The binder covers a largely hydrophobic, methionine-rich surface of its target, an SCP-2 sterol transfer family protein from Cytophagales. Helices form most of this patch, with a strand and loops alongside. The binder, an 83-residue miniprotein, meets it with helices 1 and 3.

Target sequence: MTFAEVDAKIKQLAAAKGGTGDIIKFKTDEGNIVIGRDGVVTNDDAESDVTIGISAKDLGKLMTGDLNPMTALMFGKIKIEGDMAVAMKLQTLF

Starting binder sequence: SKEEEDKELREGSHGGIDFIYALTKQFYGEKMAKKVKEKLEKMKKGNDEDFEKYKAVLSEIIQAAFKGDSKPLDEFIKEVESD

Predicted structure:
């Protein structure tokens, strides 16, 4: 999936589930995807409760199921910063 | 391959350790997080038995954390404290 396709998909998922009450930012080499507290998604470099560093390519693979999140973390493809309690909720978005 | 993945996990990647450090720091404090990191690094650099245990511990803690379950981390901390 391209960055644009990933962004569109995340916007769909967040609209369907609503927000978590936390601000979650995916910071990629092709742009940002920020899920606001209410589920409104933006692309500016906004303040967040947790930041997930990942390449756009690897984020696309996560969305298609071609990359396992646990494997990605172990191999350093995902870097998680911020509130780890919020990070533990991330599986609920997918 | 499995051999290439094991080599990368032994020699290069520390993403799993960094994640567990951050979890431990937030819930148990920095002193415990440093002890947990040191234990994990020793297991990573140890013999084949230590390394297999290292991989298992990382996998168990990370997988449980993504489900909101801290039990594997809590149990590993008990091992660290008993050392």

Every structure and outcome here is a computed prediction, with nothing measured in a laboratory. Each trial makes substitutions in the working design, the best binder so far, and is compared with it.

## Trial 1: Positions 5, 23 and 65

Problem: In helix 1, Glu5 touches target Phe75 and Leu23 touches target Met84 and Met88, while Ala65 in helix 3 grazes Met88. What happens to binding with E5S/L23V/A65P?

Solution: Predicted binding stays about level, so the working design stands. Ser5 and Val23 keep the old partners, Pro65 meets target Met88, and binder Phe66 adds contacts with Met88 and Gln91. Contacts lost by binder Phe27 and Ile62 may offset these gains.

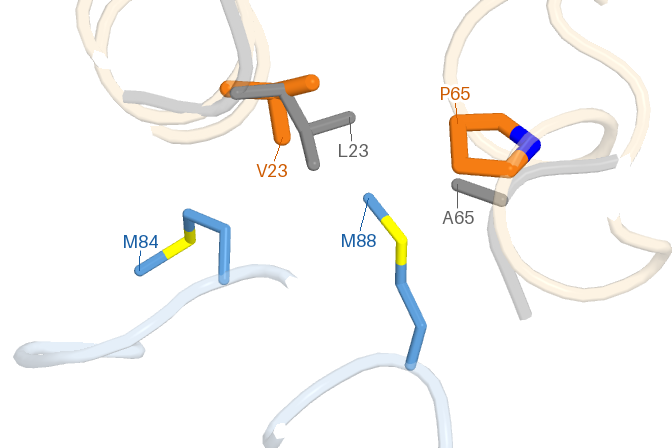
L23V/A65P beside target Met84 and Met88, with old side chains gray, new ones orange and target residues blue. These views use one predicted model apiece and draw its polar contacts as dashes; the text follows the consensus of the predictions, so the two can differ.

## Trial 2: Positions 9, 19 and 23

Problem: Along helix 1, Leu9 covers target Met74 and Phe75; Phe19 covers target Leu73, Ile80 and Met84; and Leu23 covers target Met84 and Met88. How would L9D/F19Y/L23I change engagement with the target?

Solution: Predicted engagement weakens greatly, and no reliable bound arrangement emerges. Bringing a charge and a hydroxyl into greasy contacts may be costly, but no single substitution can be blamed.

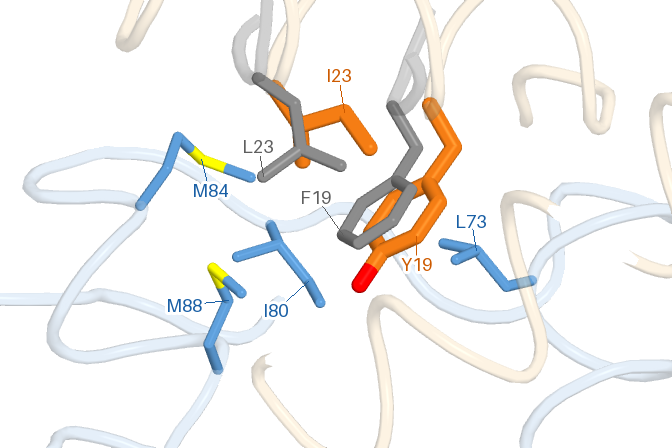
F19Y/L23I overlaid on the working design's pose, with target Leu73, Ile80, Met84 and Met88.

## Trial 3: Positions 26, 63 and 65

Problem: Gln26 in helix 1 hydrogen-bonds to target Asp83 and the Met84 backbone. In helix 3, Gln63 touches target Met70 and Ala65 grazes target Met88. Does Q26H/Q63I/A65W compromise recognition?

Solution: Yes, predicted recognition suffers. Ile63 retains target Met70 and Trp65 reaches target Leu73, Ala87 and Met88. However, His26 makes neither hydrogen bond, and binder Leu23 and Phe27 lose packing, which probably outweighs the additions.

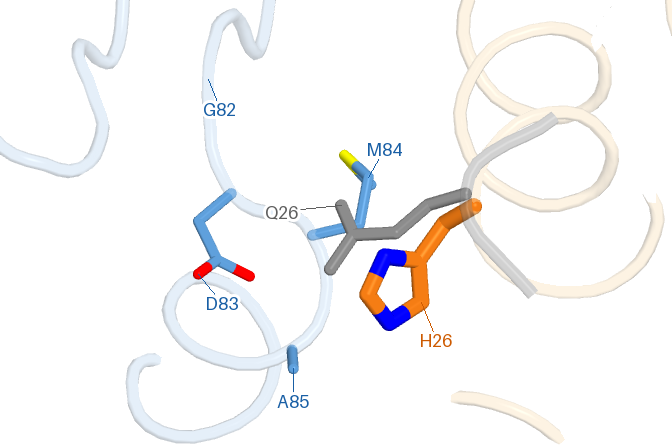
Q26H beside target Asp83 and Met84.

## Trial 4: Positions 26, 58 and 62

Problem: Gln26 hydrogen-bonds to target Asp83 and Met84. In helix 3, Leu58 touches target Met74, and Ile62 touches target Met70, Leu73 and Met74. What is the verdict on Q26L/L58Y/I62L?

Solution: Unfavourable, with much weaker predicted binding. The complex is too uncertain to show contacts, though leucine's inability to form side-chain hydrogen bonds at 26 may contribute.

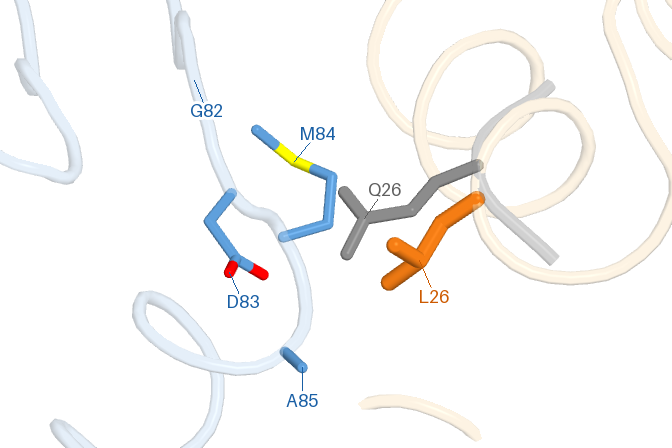
Q26L with target Asp83, Met84 and Ala85.

## Trial 5: Positions 5 and 15

Problem: In helix 1, Glu5 rests on target Phe75, and Gly15 skims target Leu73, Met74 and Gly76. Does E5F/G15L push affinity up or down?

Solution: Far down, in the prediction. The binder cannot be placed with confidence, so contacts do not explain why these two hydrophobic additions fare poorly.

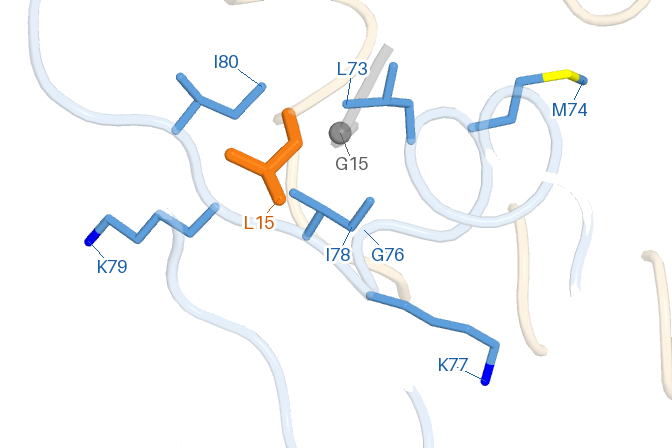
G15L near target Leu73, Gly76, Ile78 and Lys79.

## Trial 6: Positions 26 and 67

Problem: Gln26 hydrogen-bonds to target Asp83 and Met84, while Lys67 in helix 3 scarcely reaches target Gln91. What happens to binding when the binder carries Q26F/K67T?

Solution: Binding is predicted to deteriorate sharply. Phe26 lies against the same partners without hydrogen bonds, Thr67 remains marginal, and binder Ala22 loses target Met84. Packing alone seems a poor replacement for the polar contacts.

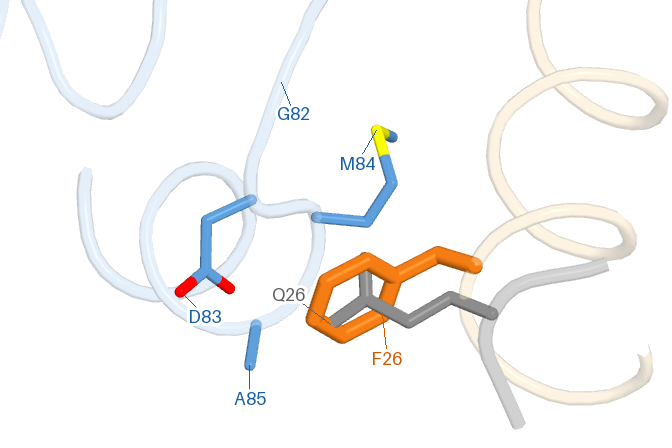
Q26F against target Asp83 and Met84.

## Trial 7: Positions 26 and 27

Problem: Next to Gln26 and its hydrogen bonds, Phe27 in helix 1 rests on target Ala85 and Met88. How would Q26L/F27Y change engagement?

Solution: It weakens modelled engagement. Leu26 touches target Met84 and Ala85 without hydrogen bonding, Tyr27 has no consistent contact, and binder Leu23 loses target Met88. Both polar and hydrophobic losses plausibly matter.

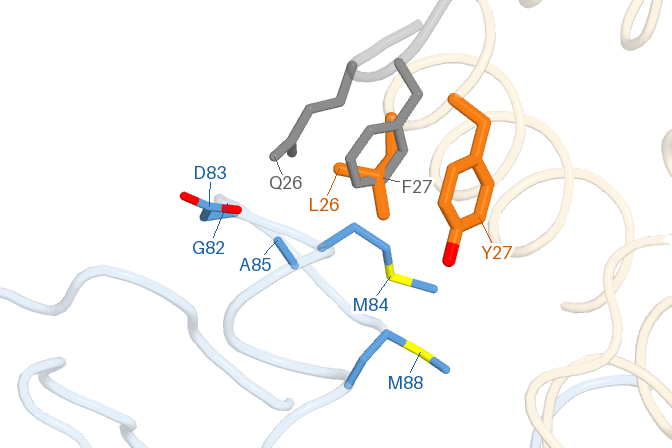
Q26L/F27Y with target Asp83, Met84, Ala85 and Met88.

## Trial 8: Positions 9, 16 and 26

Problem: In helix 1, Leu9 covers target Met74 and Phe75, Gly16 skims target Leu73 and Met74, and Gln26 bonds to target Asp83 and Met84. Does L9K/G16L/Q26E compromise recognition?

Solution: Yes, predicted recognition is severely compromised, with no dependable complex. Possible causes include charge on a hydrophobic patch at 9, crowding at 16, and repulsion between Glu26 and target Asp83.

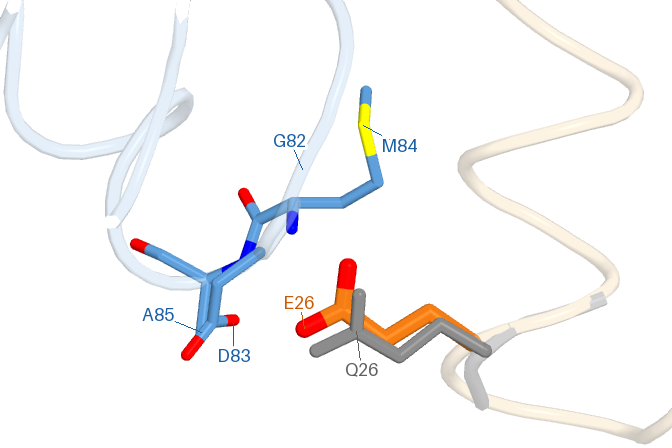
Q26E overlaid on the working design's pose, near target Asp83 and Met84.

## Trial 9: Positions 26 and 62

Problem: Gln26 hydrogen-bonds to target Asp83 and Met84, and Ile62 sits against target Met70, Leu73 and Met74. What is the verdict on Q26R/I62L?

Solution: Unfavourable, with weaker predicted binding. Arg26 forms a salt bridge with target Asp83, and Leu62 keeps the same partners. The bridge apparently cannot repay the loss of hydrogen bonds to the target backbone, from position 26 to Met84 and from binder Ser13 to Met74.

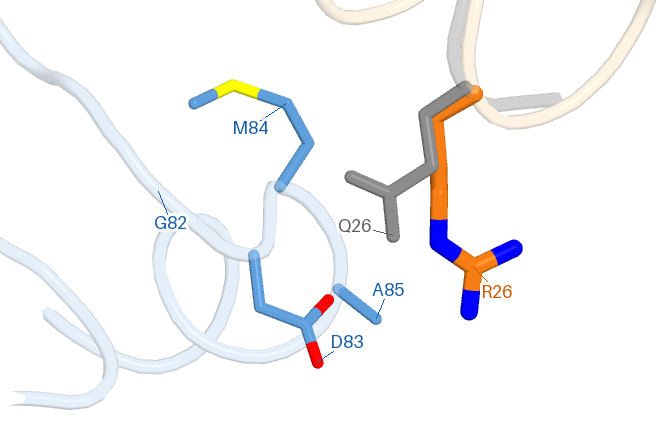
Q26R beside target Asp83 and Met84.

## Trial 10: Positions 15 and 63

Problem: Gly15 skims target Leu73, Met74 and Gly76, while Gln63 leans on target Met70. Does G15N/Q63E push affinity up or down?

Solution: Predicted affinity goes up, and both substitutions enter the working design. Asn15 touches target Gly76 and Lys79 and hydrogen-bonds to the Ile78 backbone, which a leucine side chain cannot do. Glu63 only grazes target Met70, but binder Ser59 now meets Met70 and Met74. These gains likely outweigh contacts lost by binder Ser13, though neither substitution is tested alone.

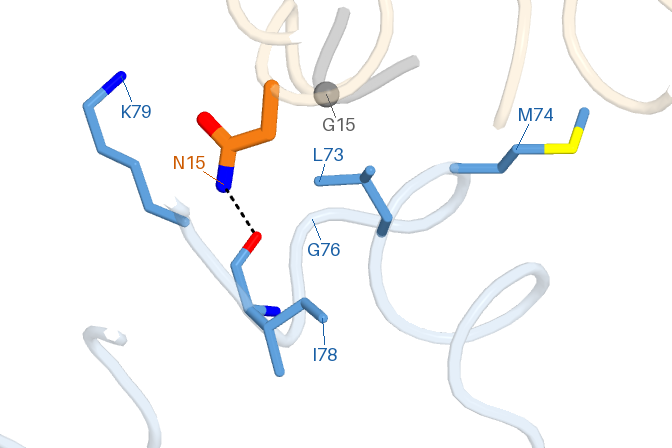
G15N with target Gly76, Ile78 and Lys79.

## Trial 11: Positions 16, 32 and 56

Problem: Gly16 brushes target Leu73, while Met32 in helix 2 and Ala56 in helix 3 make no lasting target contact. What happens to binding with G16A/M32A/A56K?

Solution: Binding is predicted to improve, and all three substitutions carry forward. Ala16 settles against target Leu73, binder Gly12 gains a backbone hydrogen bond with target Gly76, and binder Phe66 reaches target Gln91. The added methyl may fill a small gap, although Ala32 and Lys56, still without steady contacts, could help indirectly.

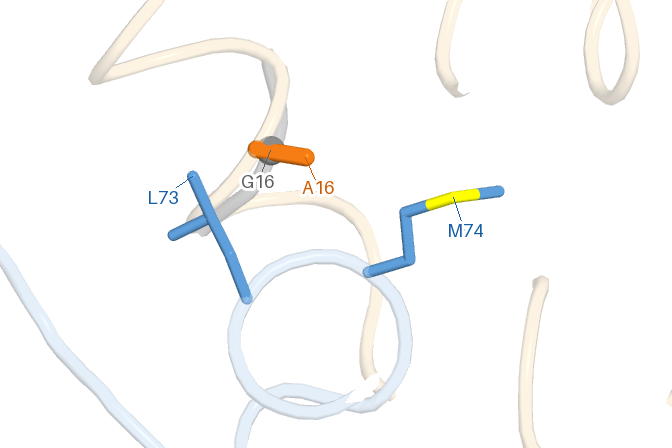
G16A beside target Leu73 and Met74.

## Trial 12: Positions 8 and 66

Problem: Glu8 in helix 1 touches target Phe75, and Phe66 in helix 3 spans target Pro69, Met70, Leu73, Ile80 and Gln91. How would E8K/F66I change engagement?

Solution: It weakens predicted engagement. Lys8 still touches target Phe75, but Ile66 keeps only target Pro69 and Met70, and binder Phe27 loses target Met88. New contacts from binder Asn15 and Glu63 apparently cannot make up for the ring's reach.

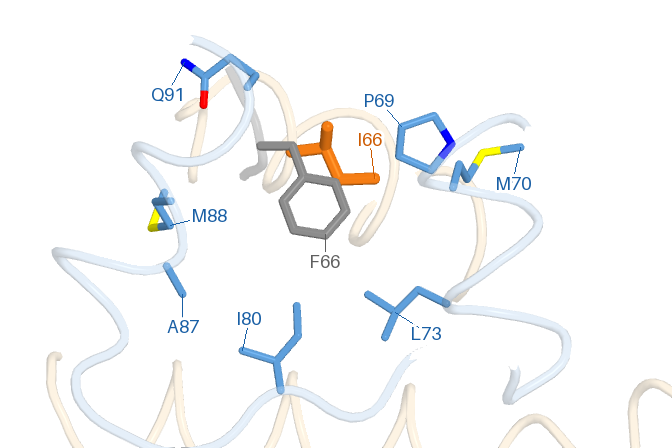
F66I with target Pro69, Met70, Leu73, Ile80 and Gln91.

## Trial 13: Positions 9 and 23

Problem: Leu9 lies on target Met74 and Phe75, and Leu23 on target Met84 and Met88. Does L9E/L23F compromise recognition?

Solution: Yes, predicted recognition falls steeply, leaving the binder's placement uncertain. A carboxylate probably suits the hydrophobic partners of position 9 poorly, and a ring at 23 may be too bulky.

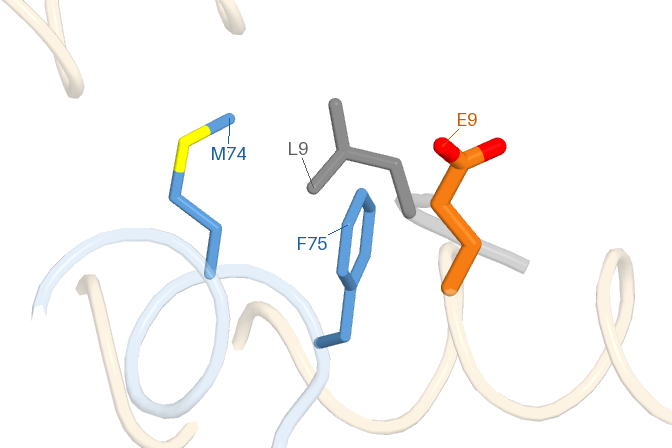
L9E near target Met74 and Phe75.

## Trial 14: Positions 58 and 63

Problem: Leu58 touches target Met74, while Glu63 grazes target Met70 and Gln91. What is the verdict on L58R/E63D?

Solution: Strongly unfavourable for predicted binding. Arg58 still touches target Met74 and Asp63 meets target Met70. Despite gains at binder Asn15 and Phe66, binder Leu9, Gly12 and Phe27 lose contacts with target Met74, Gly76 and Met84, respectively. A long, charged side chain at 58 may disturb how helix 1 sits.

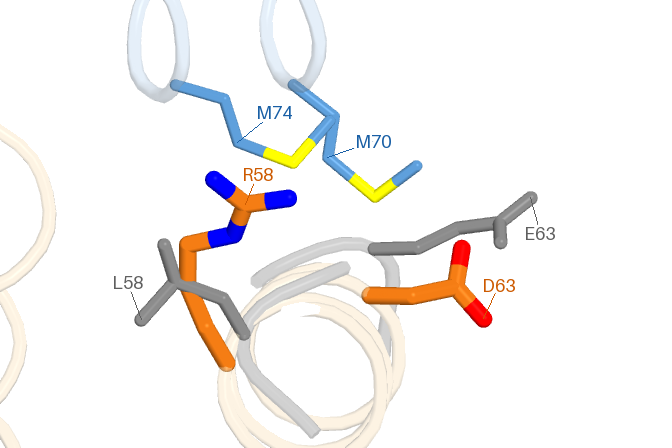
L58R/E63D beside target Met70 and Met74.

## Trial 15: Positions 26 and 66

Problem: Gln26 hydrogen-bonds to target Asp83 and Met84, and Phe66 spans target Pro69, Met70, Leu73, Ile80 and Gln91. Does Q26I/F66L push affinity up or down?

Solution: Predicted affinity drops a long way, and no trustworthy complex results. Removing both a hydrogen-bonding amide and a broad aromatic surface is a plausible cause.

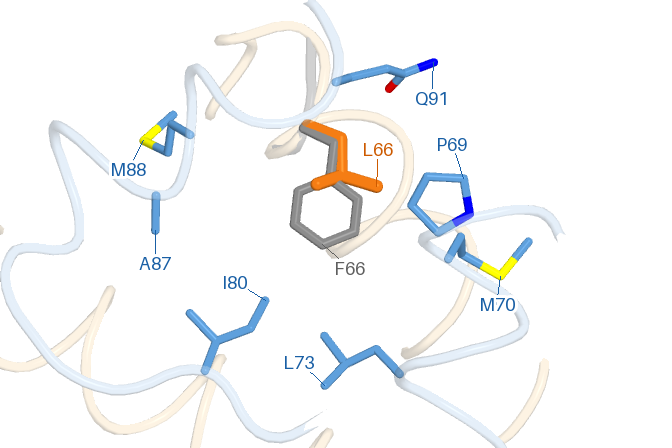
F66L overlaid on the working design's pose, with target Pro69, Met70, Leu73 and Ile80.

## Trial 16: Positions 23 and 27

Problem: Leu23 and Phe27 both cover target Met84 and Met88, and Phe27 also touches target Ala85. What happens to binding with L23R/F27W?

Solution: Binding is expected to deteriorate greatly. Arg23 keeps only target Met88, and Trp27 has no stable contact. Packing shifts elsewhere, and binder Asp18 loses its salt bridge with target Lys79. Added charge and bulk likely disrupt the fit against the methionines.

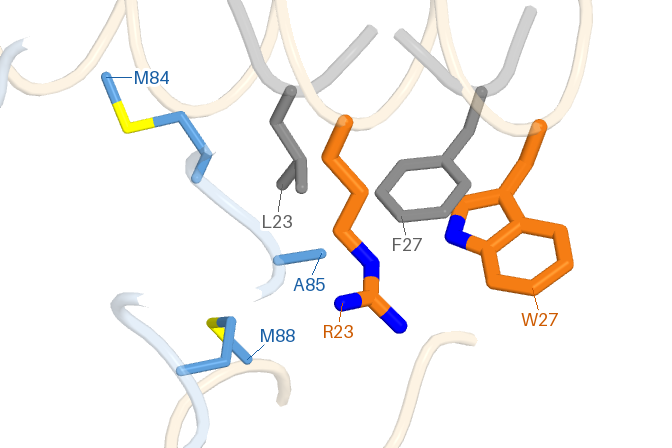
L23R/F27W with target Met84, Ala85 and Met88.

## The resulting design

The best design comes from trial 11 and carries G15N/G16A/M32A/A56K/Q63E. Its interface is modelled with confidence, and its predicted binding is far better than that of the starting binder.

Final binder sequence: SKEEEDKELREGSHNAIDFIYALTKQFYGEKAAKKVKEKLEKMKKGNDEDFEKYKKVLSEIIEAAFKGDSKPLDEFIKEVESD

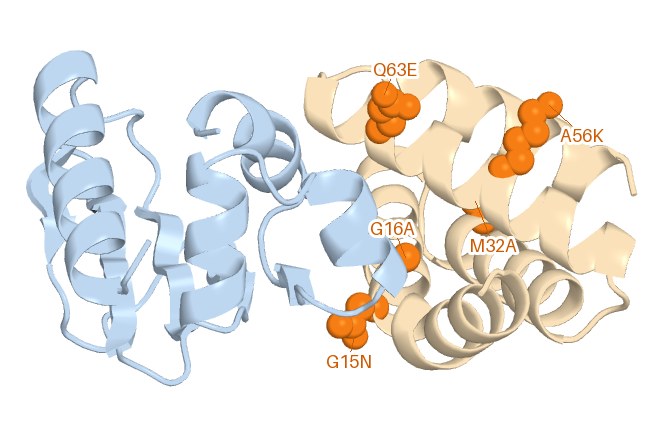
The whole final complex, with the target pale blue, the binder pale orange and side chains that differ from the start as orange spheres.

## What this target wants from a binder

Because substitutions always come in groups, preferences at single positions are inferences. The predictions favour a hydrophobic binder face, with Leu9, Leu58 and Ile62 along the target helix running from Met70 to Phe75, and Phe19, Leu23 and Phe27 around target Met84 and Met88. Binder position 66 appears to need the reach of phenylalanine, while 23 suits a modest aliphatic side chain, with valine tolerated in one combination.

Around this face, the predictions favour well-placed polar groups: Gln26 for target Asp83 and the Met84 backbone, Asn15 for the target Ile78 backbone, and Asp18 opposite target Lys79. A small alanine at binder position 16 fits against target Leu73.

They disfavour combinations that replace binder Gln26, put charge at 9, 23 or 58, place leucine at 15 or 16, enlarge Phe27 or shrink Phe66.